Researcher: How does an antibody cover a surface where hydrophobic side chains lie among charged ones and exposed backbone, without stranding polar groups? That is the problem at this site on the core-binding domain of tyrosine recombinase XerD from Oceanobacillus iheyensis.

The target is: MLEYAIEDFFHFLRIERGLSDNTLSSYKRDLTNYLQYMKDHDKTATWDKISRTDIMGFLYMLKDQGKSTATISRHISSIRSFHQFLI

The starting Fv is: VH: EVQLVESGAEVKKPGSSVKVSCKASGDSIESYILSWVRQAPGQGLEWMGGILPVLDVINYAQKFQGRVTITADESTSTAYMELSSLRSEDTAVYYCARREFIYGESGRRYFIRLVWGQGTTVTVSS VL: QSALTQPASVSGSLGQSVTISCTGSSSGVKSLAFVSWYQQHPGKAPNLMIYDSKRPSGVSNRFSGSKSGNTASLTISGLQAEDEADYYCSSKNINSNKVFGGGTKLTVL

Co-folded model of the target and the binder:
Amino acid sequence: MLEYAIEDFFHFLRIERGLSDNTLSSYKRDLTNYLQYMKDHDKTATWDKISRTDIMGFLYMLKDQGKSTATISRHISSIRSFHQFLI
Amino acid sequence: EVQLVESGAEVKKPGSSVKVSCKASGDSIESYILSWVRQAPGQGLEWMGGILPVLDVINYAQKFQGRVTITADESTSTAYMELSSLRSEDTAVYYCARREFIYGESGRRYFIRLVWGQGTTVTVSS
Amino acid sequence: QSALTQPASVSGSLGQSVTISCTGSSSGVKSLAFVSWYQQHPGKAPNLMIYDSKRPSGVSNRFSGSKSGNTASLTISGLQAEDEADYYCSSKNINSNKVFGGGTKLTVL
């Protein structure tokens, strides 16, 4: 479920917005990390029930991996843009 | 099953504002997309915007940007749509709608459902 | 006015199939992202019939959606009297806004 929606988002950004692969690379990396986290926590079938706790868990994982504040902020922005697209 | 109950019909003057409520019975609204769609008499459907409370994301239709405010109060399970600077062409039925994914016993099978409020008639006349 | 173009009306006989088209513009809606189809009977809220090629719970398998290029299609097989209604498509525009087509009135003969 979730990975199909992310593929639709990339298709939309490429076709509708005309974004290049270079411009999309940050979105791809960030959302791939997000999707992998949700798969590892069995949320890919239930993305409409992703809680604030689930989101914070992902961000804490990034912090525990040593990611910078700027990198974590970029992930937040990518996740918010994706979910805004789903509205 | 969730039901969406909207506030009652309103008659408004041009230049005023209206705030329509949409209460979800029996469930939280935190993780669900809630959208607003209107339909003028004899016209088609028009999307106004929507909200996903868990991430504090809102998407407004460009046509209504600056006149529409969509909010959610999770403590009362109620969403709101406020439309300001009303004109006669804002006369319409205003619907709230909630998208749901319904999962089977194992979580392997799921269904998509859209639950609609009953609609709120807003009439703008002098 | 709508970035999605639908025929104003279509008709079909009981038991037949009909197809309703929904065409995006090259300048407005090219991706046809999350194409959805809604059925609306007079005085009622719309019903979701197709969501991004998936059929919601309780929707008959007589309803199917497809897309090719910049055109999406709703096909209704085995037409029944109750299928007579207005049908709307929707997709996402460049601003990620949901947009509806102008609607198609289906008459069952």
């Amino acid at each position: 479920m979730l990975e199909y929606a992310i593929e639709d988002f990339f298709h939309f950004l490429r076709i509708e917005r005309g974004l290049s692969d270079n411009t999309l690379s940050s979105y791809k990396r960030d959302l791939t990390n997000y999707l992998q986290y949700m798969k590892d926590h069995d949320k890919t079938a239930t993305w409409d029930k992703i809680s604030r706790t689930d989101i914070m868990g992902f961000l804490y994982m990034l912090k525990d991996q040593g990611k910078s504040t700027a990198t974590i902020s970029r992930h937040i922005s990518s996740i918010r843009s994706f979910h805004q697209f789903l509205i | 099953e969730v039901q969406l109950v909207e506030s009652g019909a309103e008659v408004k003057k041009p230049g005023s504002s209206v705030k329509v409520s949409c209460k979800a019975s029996g469930d939280s609204i935190e993780s669900y997309i809630l959208s607003w769609v209107r339909q003028a008499p004899g016209q088609g459907l028009e999307w106004m915007g929507g909200i996903l409370p868990v991430l504090d994301v809102i998407n407004y239709a460009q046509k209504f940007q600056g006149r529409v405010t969509i909010t959610a109060d999770e403590s009362t399970s109620t969403a709101y749509m406020e439309l300001s600077s009303l004109r006669s062409e804002d006369t319409a039925v205003y619907y709230c709608a909630r998208r749901e994914f319904i999962y089977g016993e194992s979580g392997r099978r799921y269904f998509i459902r859209l639950v609609w409020g009953q609609g709120t008639t807003v009439t703008v006349s002098s | 006015q709508s970035a999605l173009t639908q025929p104003a009306s279509v008709s079909g006989s009981l038991g037949q199939s009909v197809t309703i088209s929904c065409t995006g513009s090259s300048s407005g809606v090219k991706s046809l992202a999350f194409v959805s189809w809604y059925q609306q009977h007079p005085g009622k809220a719309p019903n979701l019939m197709i969501y991004d090629s998936k059929r919601p719970s309780g929707v008959s398998n007589r309803f199917s959606g497809s897309k090719s290029g910049n055109t999406a299609s709703l096909t209704i097989s085995g037409l029944q009297a109750e299928d007579e209604a207005d049908y709307y498509c929707s997709s996402k525009n460049i601003n990620s806004n949901k947009v509806f087509g102008g609607g198609t009135k289906l008459t069952v003969l």

Modeller: The structures and binding effects may be plausible, but all are computed and none measured. Numbering runs sequentially along each chain. Antibody residues are marked heavy or light, and unmarked residues are the target's. The parent sequence is the best design so far.

Researcher: Take light V29N with light K30S. The valine grazes E16, while the lysine rests against it and makes a backbone hydrogen bond.

Modeller: The pair is expected to hurt. Neither replacement keeps a steady contact, so the loop probably loses its hold on E16.

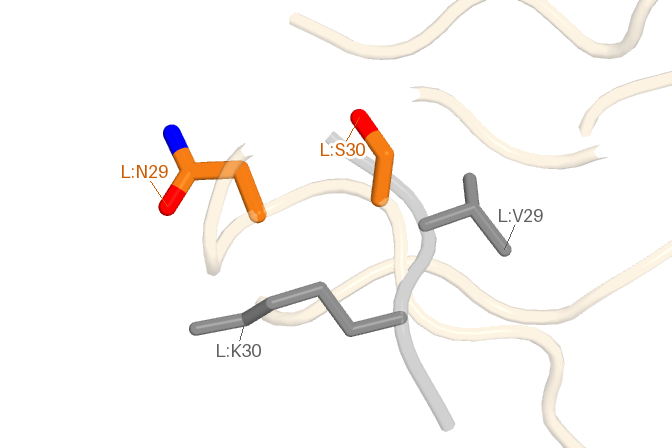
Light V29N and K30S, old binder overlaid on the new pose, with old side chains gray, new ones orange and no target residue (otherwise blue) near enough to draw. Each close-up shows one of several predicted models, with close polar atoms joined by dashes; the text counts only contacts that most of the models share.

Researcher: What about heavy G50W, where the glycine hardly reaches I87?

Modeller: That design is less likely to bind, by the model. Tryptophan meets Q84 and I87, but the pose shifts, suggesting too little room.

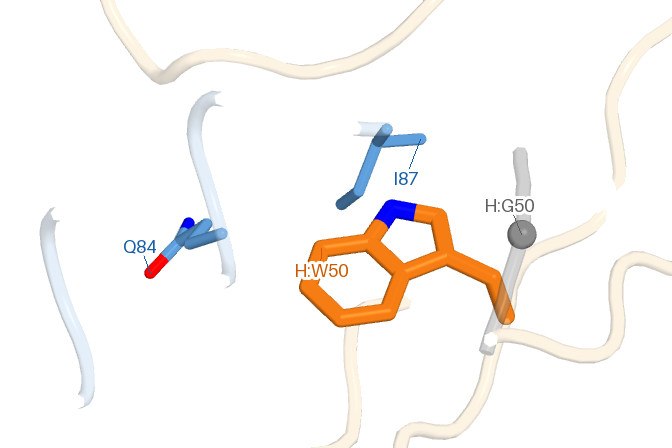
Heavy G50W beside target Q84 and I87.

Researcher: And heavy Y32H? The tyrosine only brushes D48 and K49.

Modeller: It is predicted to boost binding slightly and joins the parent sequence. Histidine settles against D48, where a smaller polar ring may fit better.

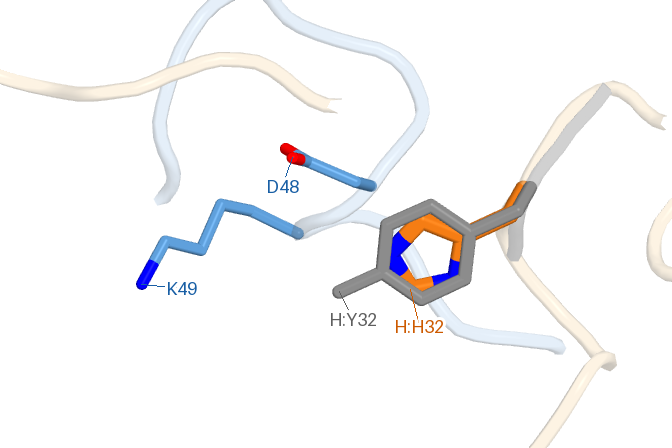
Heavy Y32H with target D48 and K49.

Researcher: Suppose heavy H32L comes with light K30E, replacing residues that contact D48 and E16 respectively.

Modeller: Together they are expected to hurt. Both contacts disappear. Leucine offers an acid no polar partner, and glutamate may be repelled by E16, so either could be responsible.

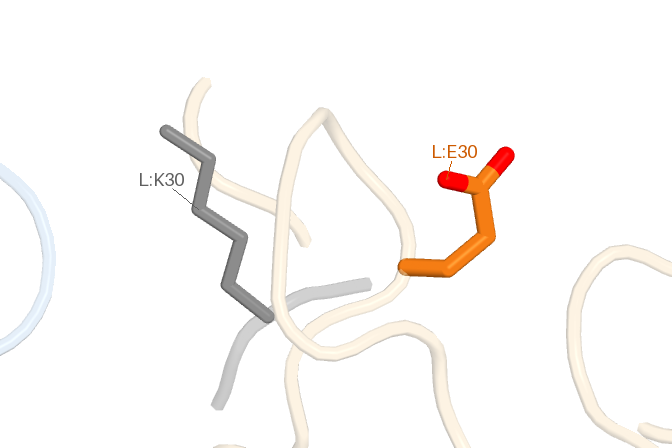
Light K30E, old binder overlaid on the new pose, with no target residue within drawing range.

Researcher: How about heavy P53L with heavy R99K? The proline's backbone hydrogen-bonds to R52, and the arginine to the backbone of L86.

Modeller: Predicted binding is about unchanged, so the parent sequence stays. Leucine keeps the R52 bond, and lysine reaches the backbones of L86 and I87, apparently preserving both roles.

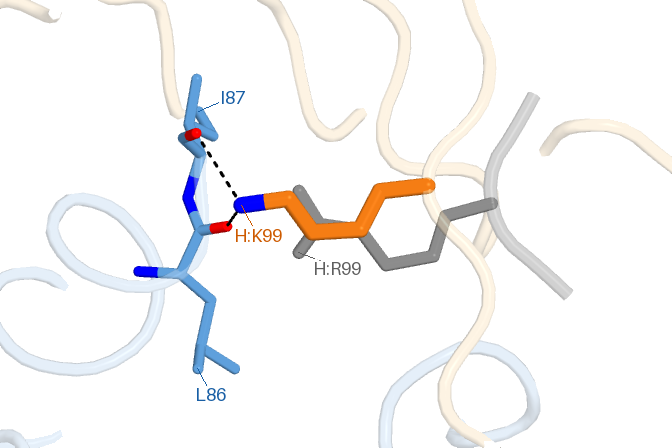
Heavy R99K near target L86 and I87.

Researcher: What does light V29N do alone, given the valine's marginal contact with E16?

Modeller: It is predicted to diminish binding greatly. Asparagine finds no steady partner, but so small a loss hardly explains that. The valine may support the loop's shape.

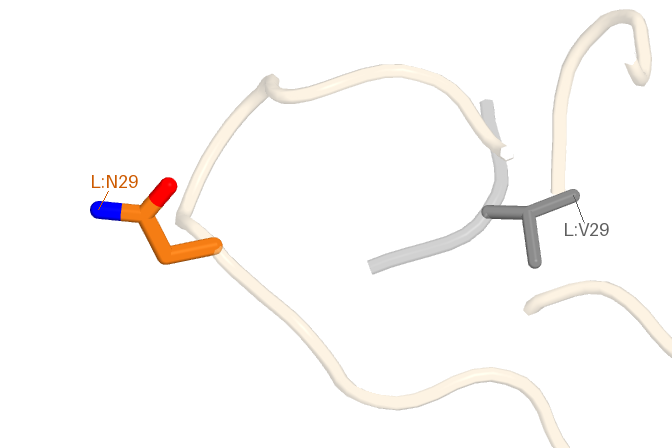
Light V29N, old binder overlaid on the new pose, with no target residue close enough to show.

Researcher: And heavy R99A, removing the side chain that bonds to the L86 backbone?

Modeller: This mutation is expected to hurt. Alanine makes no lasting contact, which suggests the position needs a long hydrogen-bond donor.

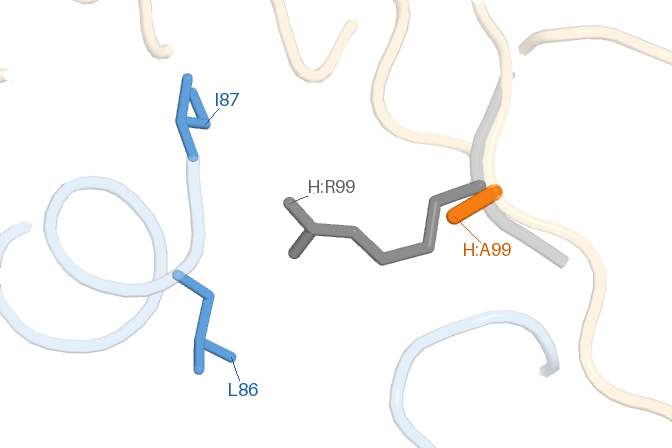
Heavy R99A with target L86 and I87.

Researcher: Consider light K30A with light F34N. The lysine contacts E16, and the phenylalanine lies against A5, D8, F85 and L86.

Modeller: By the model, this design is less likely to bind. Alanine scarcely reaches E16, and asparagine trades the ring's packing for a hydrogen bond to D8. Either loss could matter.

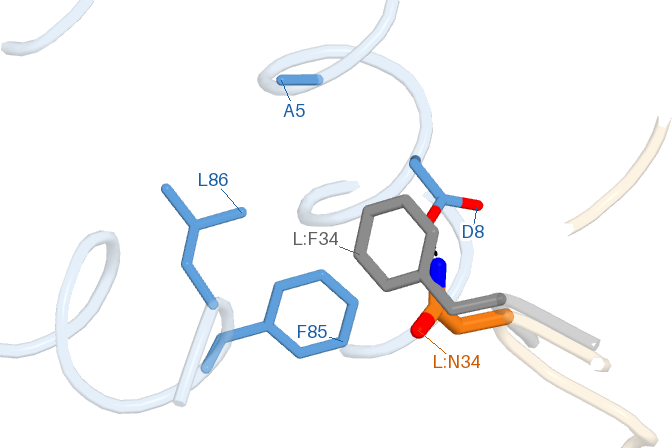
Light F34N among target A5, D8, F85 and L86.

Researcher: What if that ring changes through light F34L, alongside heavy E30I? The glutamate touches S51 and forms a salt bridge with R52.

Modeller: The model sees little difference, and neither is kept. Leucine retains F85 and L86, perhaps the essential packing. Isoleucine only skims R52, but heavy D56 gains a salt bridge there, possibly compensating.

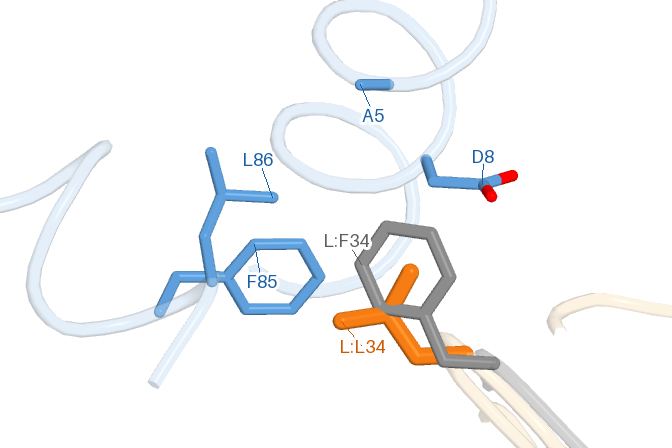
Light F34L with target A5, D8, F85 and L86.

Researcher: And light K30E with light F34N, changing the E16 contact and that same ring?

Modeller: They are expected to hurt badly. Glutamate hardly meets E16, while asparagine bonds to D8 and touches F85. Since the version with light K30A suffers less, charge repulsion plausibly adds to the cost.

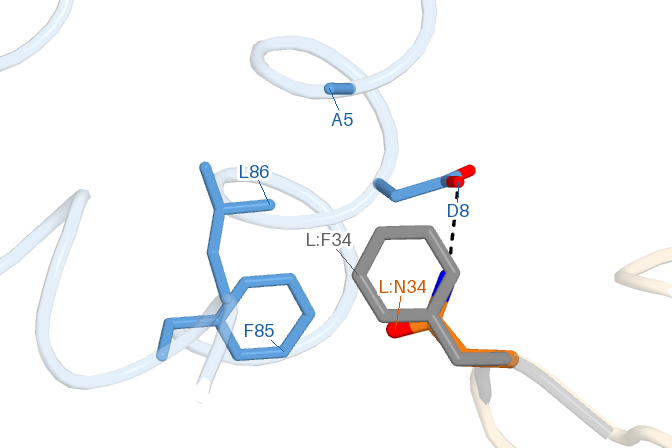
Light F34N beside target A5, D8, F85 and L86.

Researcher: Take heavy F101Y with light S31N. The phenylalanine contacts T46 and D48. The serine touches I15 and hydrogen-bonds to H11 and, through its backbone, E16.

Modeller: This design is more likely to bind, by the model, and becomes the parent sequence. Tyrosine adds packing against W47, while asparagine keeps I15 and E16 but loses H11. The added packing may be the reason, though neither mutation is isolated.

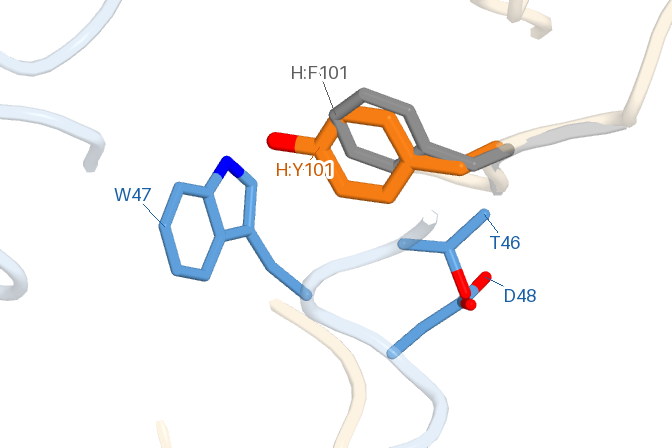
Heavy F101Y against target T46, W47 and D48.

Researcher: Then heavy Y101K with light F34W? The tyrosine covers T46, W47 and D48, and the phenylalanine now touches D8 and F85.

Modeller: The combination is predicted to diminish binding sharply. Lysine makes only a backbone bond to T46, while tryptophan contacts A5, F85 and L86 and bonds to D8. Lost heavy-chain ring packing or added light-chain bulk could explain it.

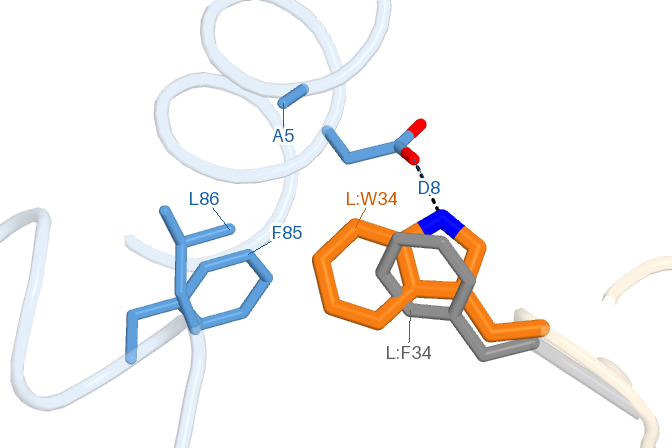
Light F34W, old binder overlaid on the new pose, with target A5, D8, F85 and L86.

Researcher: Heavy E100R reverses a charge that just grazes D48. What follows?

Modeller: It is expected to hurt. Arginine still only grazes D48, while heavy H32 loses its packing there and heavy Y101 its backbone bond, so the mutation may unsettle its neighbours.

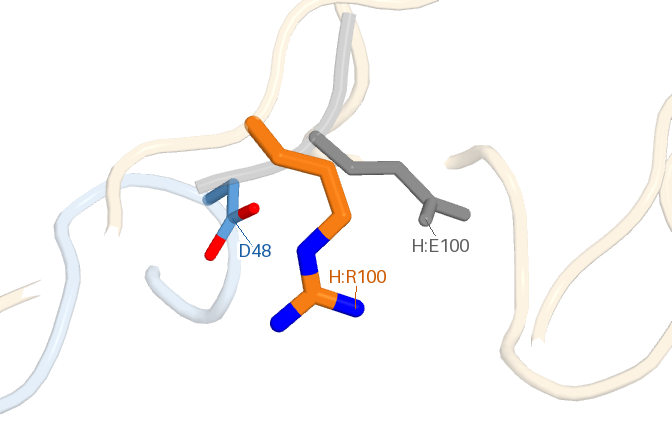
Heavy E100R near target D48.

Researcher: And heavy Y110H, where the tyrosine leans on M1?

Modeller: Expected binding hardly moves, so the tyrosine stays. Histidine bonds to the M1 backbone and touches L2 and Y4, seemingly an even exchange.

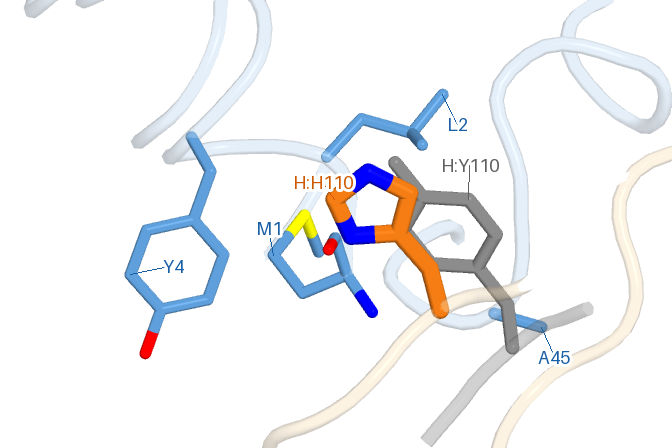
Heavy Y110H with target M1, L2, Y4 and A45.

Researcher: What about light D52L with light K54V? The aspartate sits near the similarly charged D8, and the lysine has no steady partner.

Modeller: The model makes that design less likely to bind. Leucine gains M1, A5 and W47, and valine M1 and Y4, but heavy E30 loses contacts with S51 and R52. Packing in one region may come at another's expense.

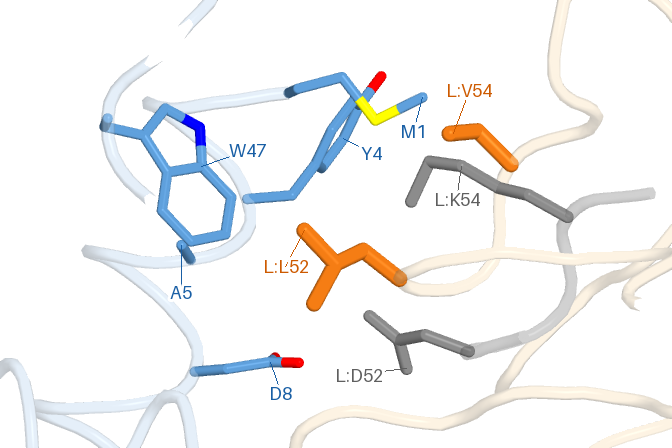
Light D52L and K54V with target M1, Y4, A5, D8 and W47.

Researcher: Consider heavy I33P with heavy E100S. The isoleucine rests on L86 and I87, and the glutamate brushes D48.

Modeller: These are expected to hurt severely. Both positions keep their contacts, leaving the result unexplained, although proline might strain the backbone.

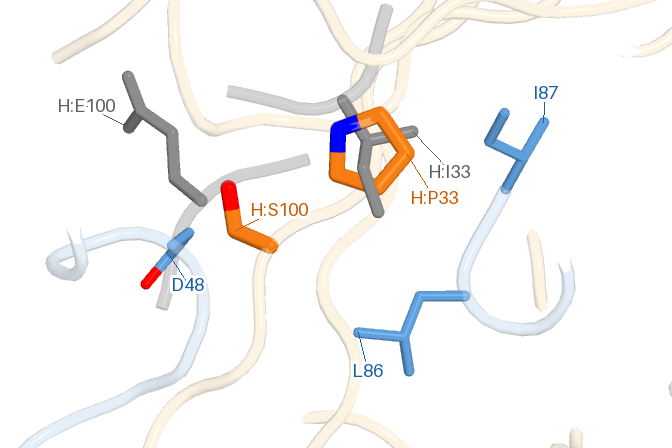
Heavy I33P and E100S with target D48, L86 and I87.

Researcher: And heavy R99I with light N31H? The arginine bonds to the L86 backbone, while the asparagine contacts I15 and E16.

Modeller: The pair is predicted to diminish binding greatly. Isoleucine merely brushes D48, and histidine engages H11 and I15 but drops the E16 bond. Both lost hydrogen bonds may contribute.

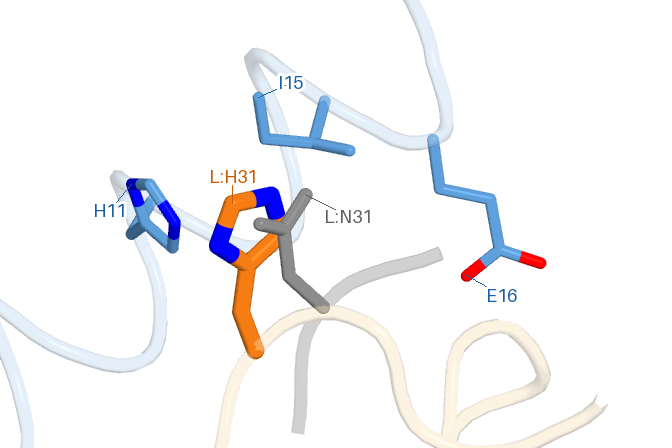
Light N31H beside target H11, I15 and E16.

Researcher: How about heavy R109S with light A33Y? The arginine has no steady contact, and the alanine just reaches F12.

Modeller: They are expected to help slightly, and both are kept. Serine grazes M1, while tyrosine lies against H11, F12 and E16 and hydrogen-bonds to H11 and E16. A ring with a polar tip plausibly suits that mixed patch, but its contribution is not isolated.

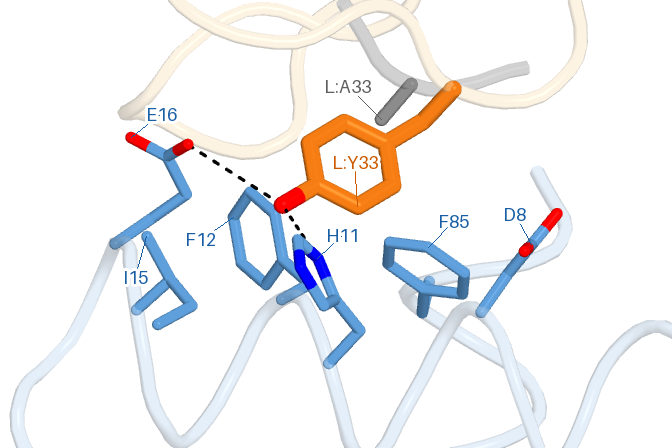
Light A33Y among target D8, H11, F12, I15, E16 and F85.

Researcher: Which design is best overall?

Modeller: That one, carrying heavy Y32H, F101Y and R109S with light S31N and A33Y. By the model, it is far more likely to bind than the start, and its interface is confidently predicted.

Its sequence is: VH: EVQLVESGAEVKKPGSSVKVSCKASGDSIESHILSWVRQAPGQGLEWMGGILPVLDVINYAQKFQGRVTITADESTSTAYMELSSLRSEDTAVYYCARREYIYGESGRSYFIRLVWGQGTTVTVSS VL: QSALTQPASVSGSLGQSVTISCTGSSSGVKNLYFVSWYQQHPGKAPNLMIYDSKRPSGVSNRFSGSKSGNTASLTISGLQAEDEADYYCSSKNINSNKVFGGGTKLTVL

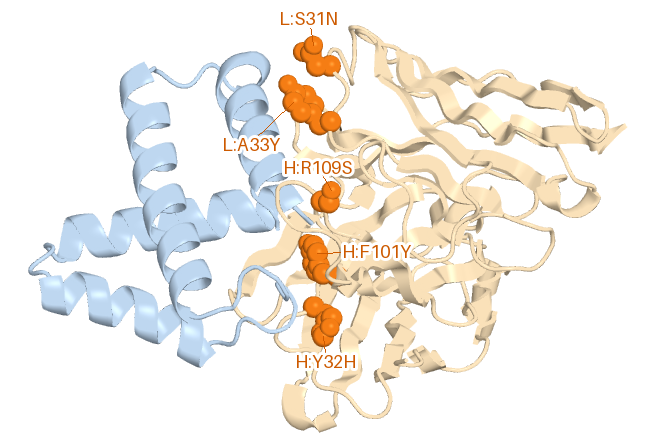
The final complex, target pale blue and binder pale orange, with side chains that differ from the start as orange spheres.

Researcher: So what does this target want from a binder?

Modeller: The predictions favor hydrophobic packing around F85, L86 and I87, supplied by light F34 and heavy I33, with a long donor such as arginine or lysine at heavy 99 reaching the target's backbone. Heavy residues 52 to 59 cover R52, R80, H83 and Q84, though their preferences are mostly untested.

Polar rings appear to suit the mixed patches: heavy H32 at D48 and, on evidence from paired mutations only, heavy Y101 at W47 and light Y33 at H11 and E16.

The predictions also favor keeping light V29, and avoiding tryptophan at heavy 50, arginine at heavy 100 and an acid at light 30. Extra contacts alone are no guarantee of better predicted binding, especially when existing ones are lost.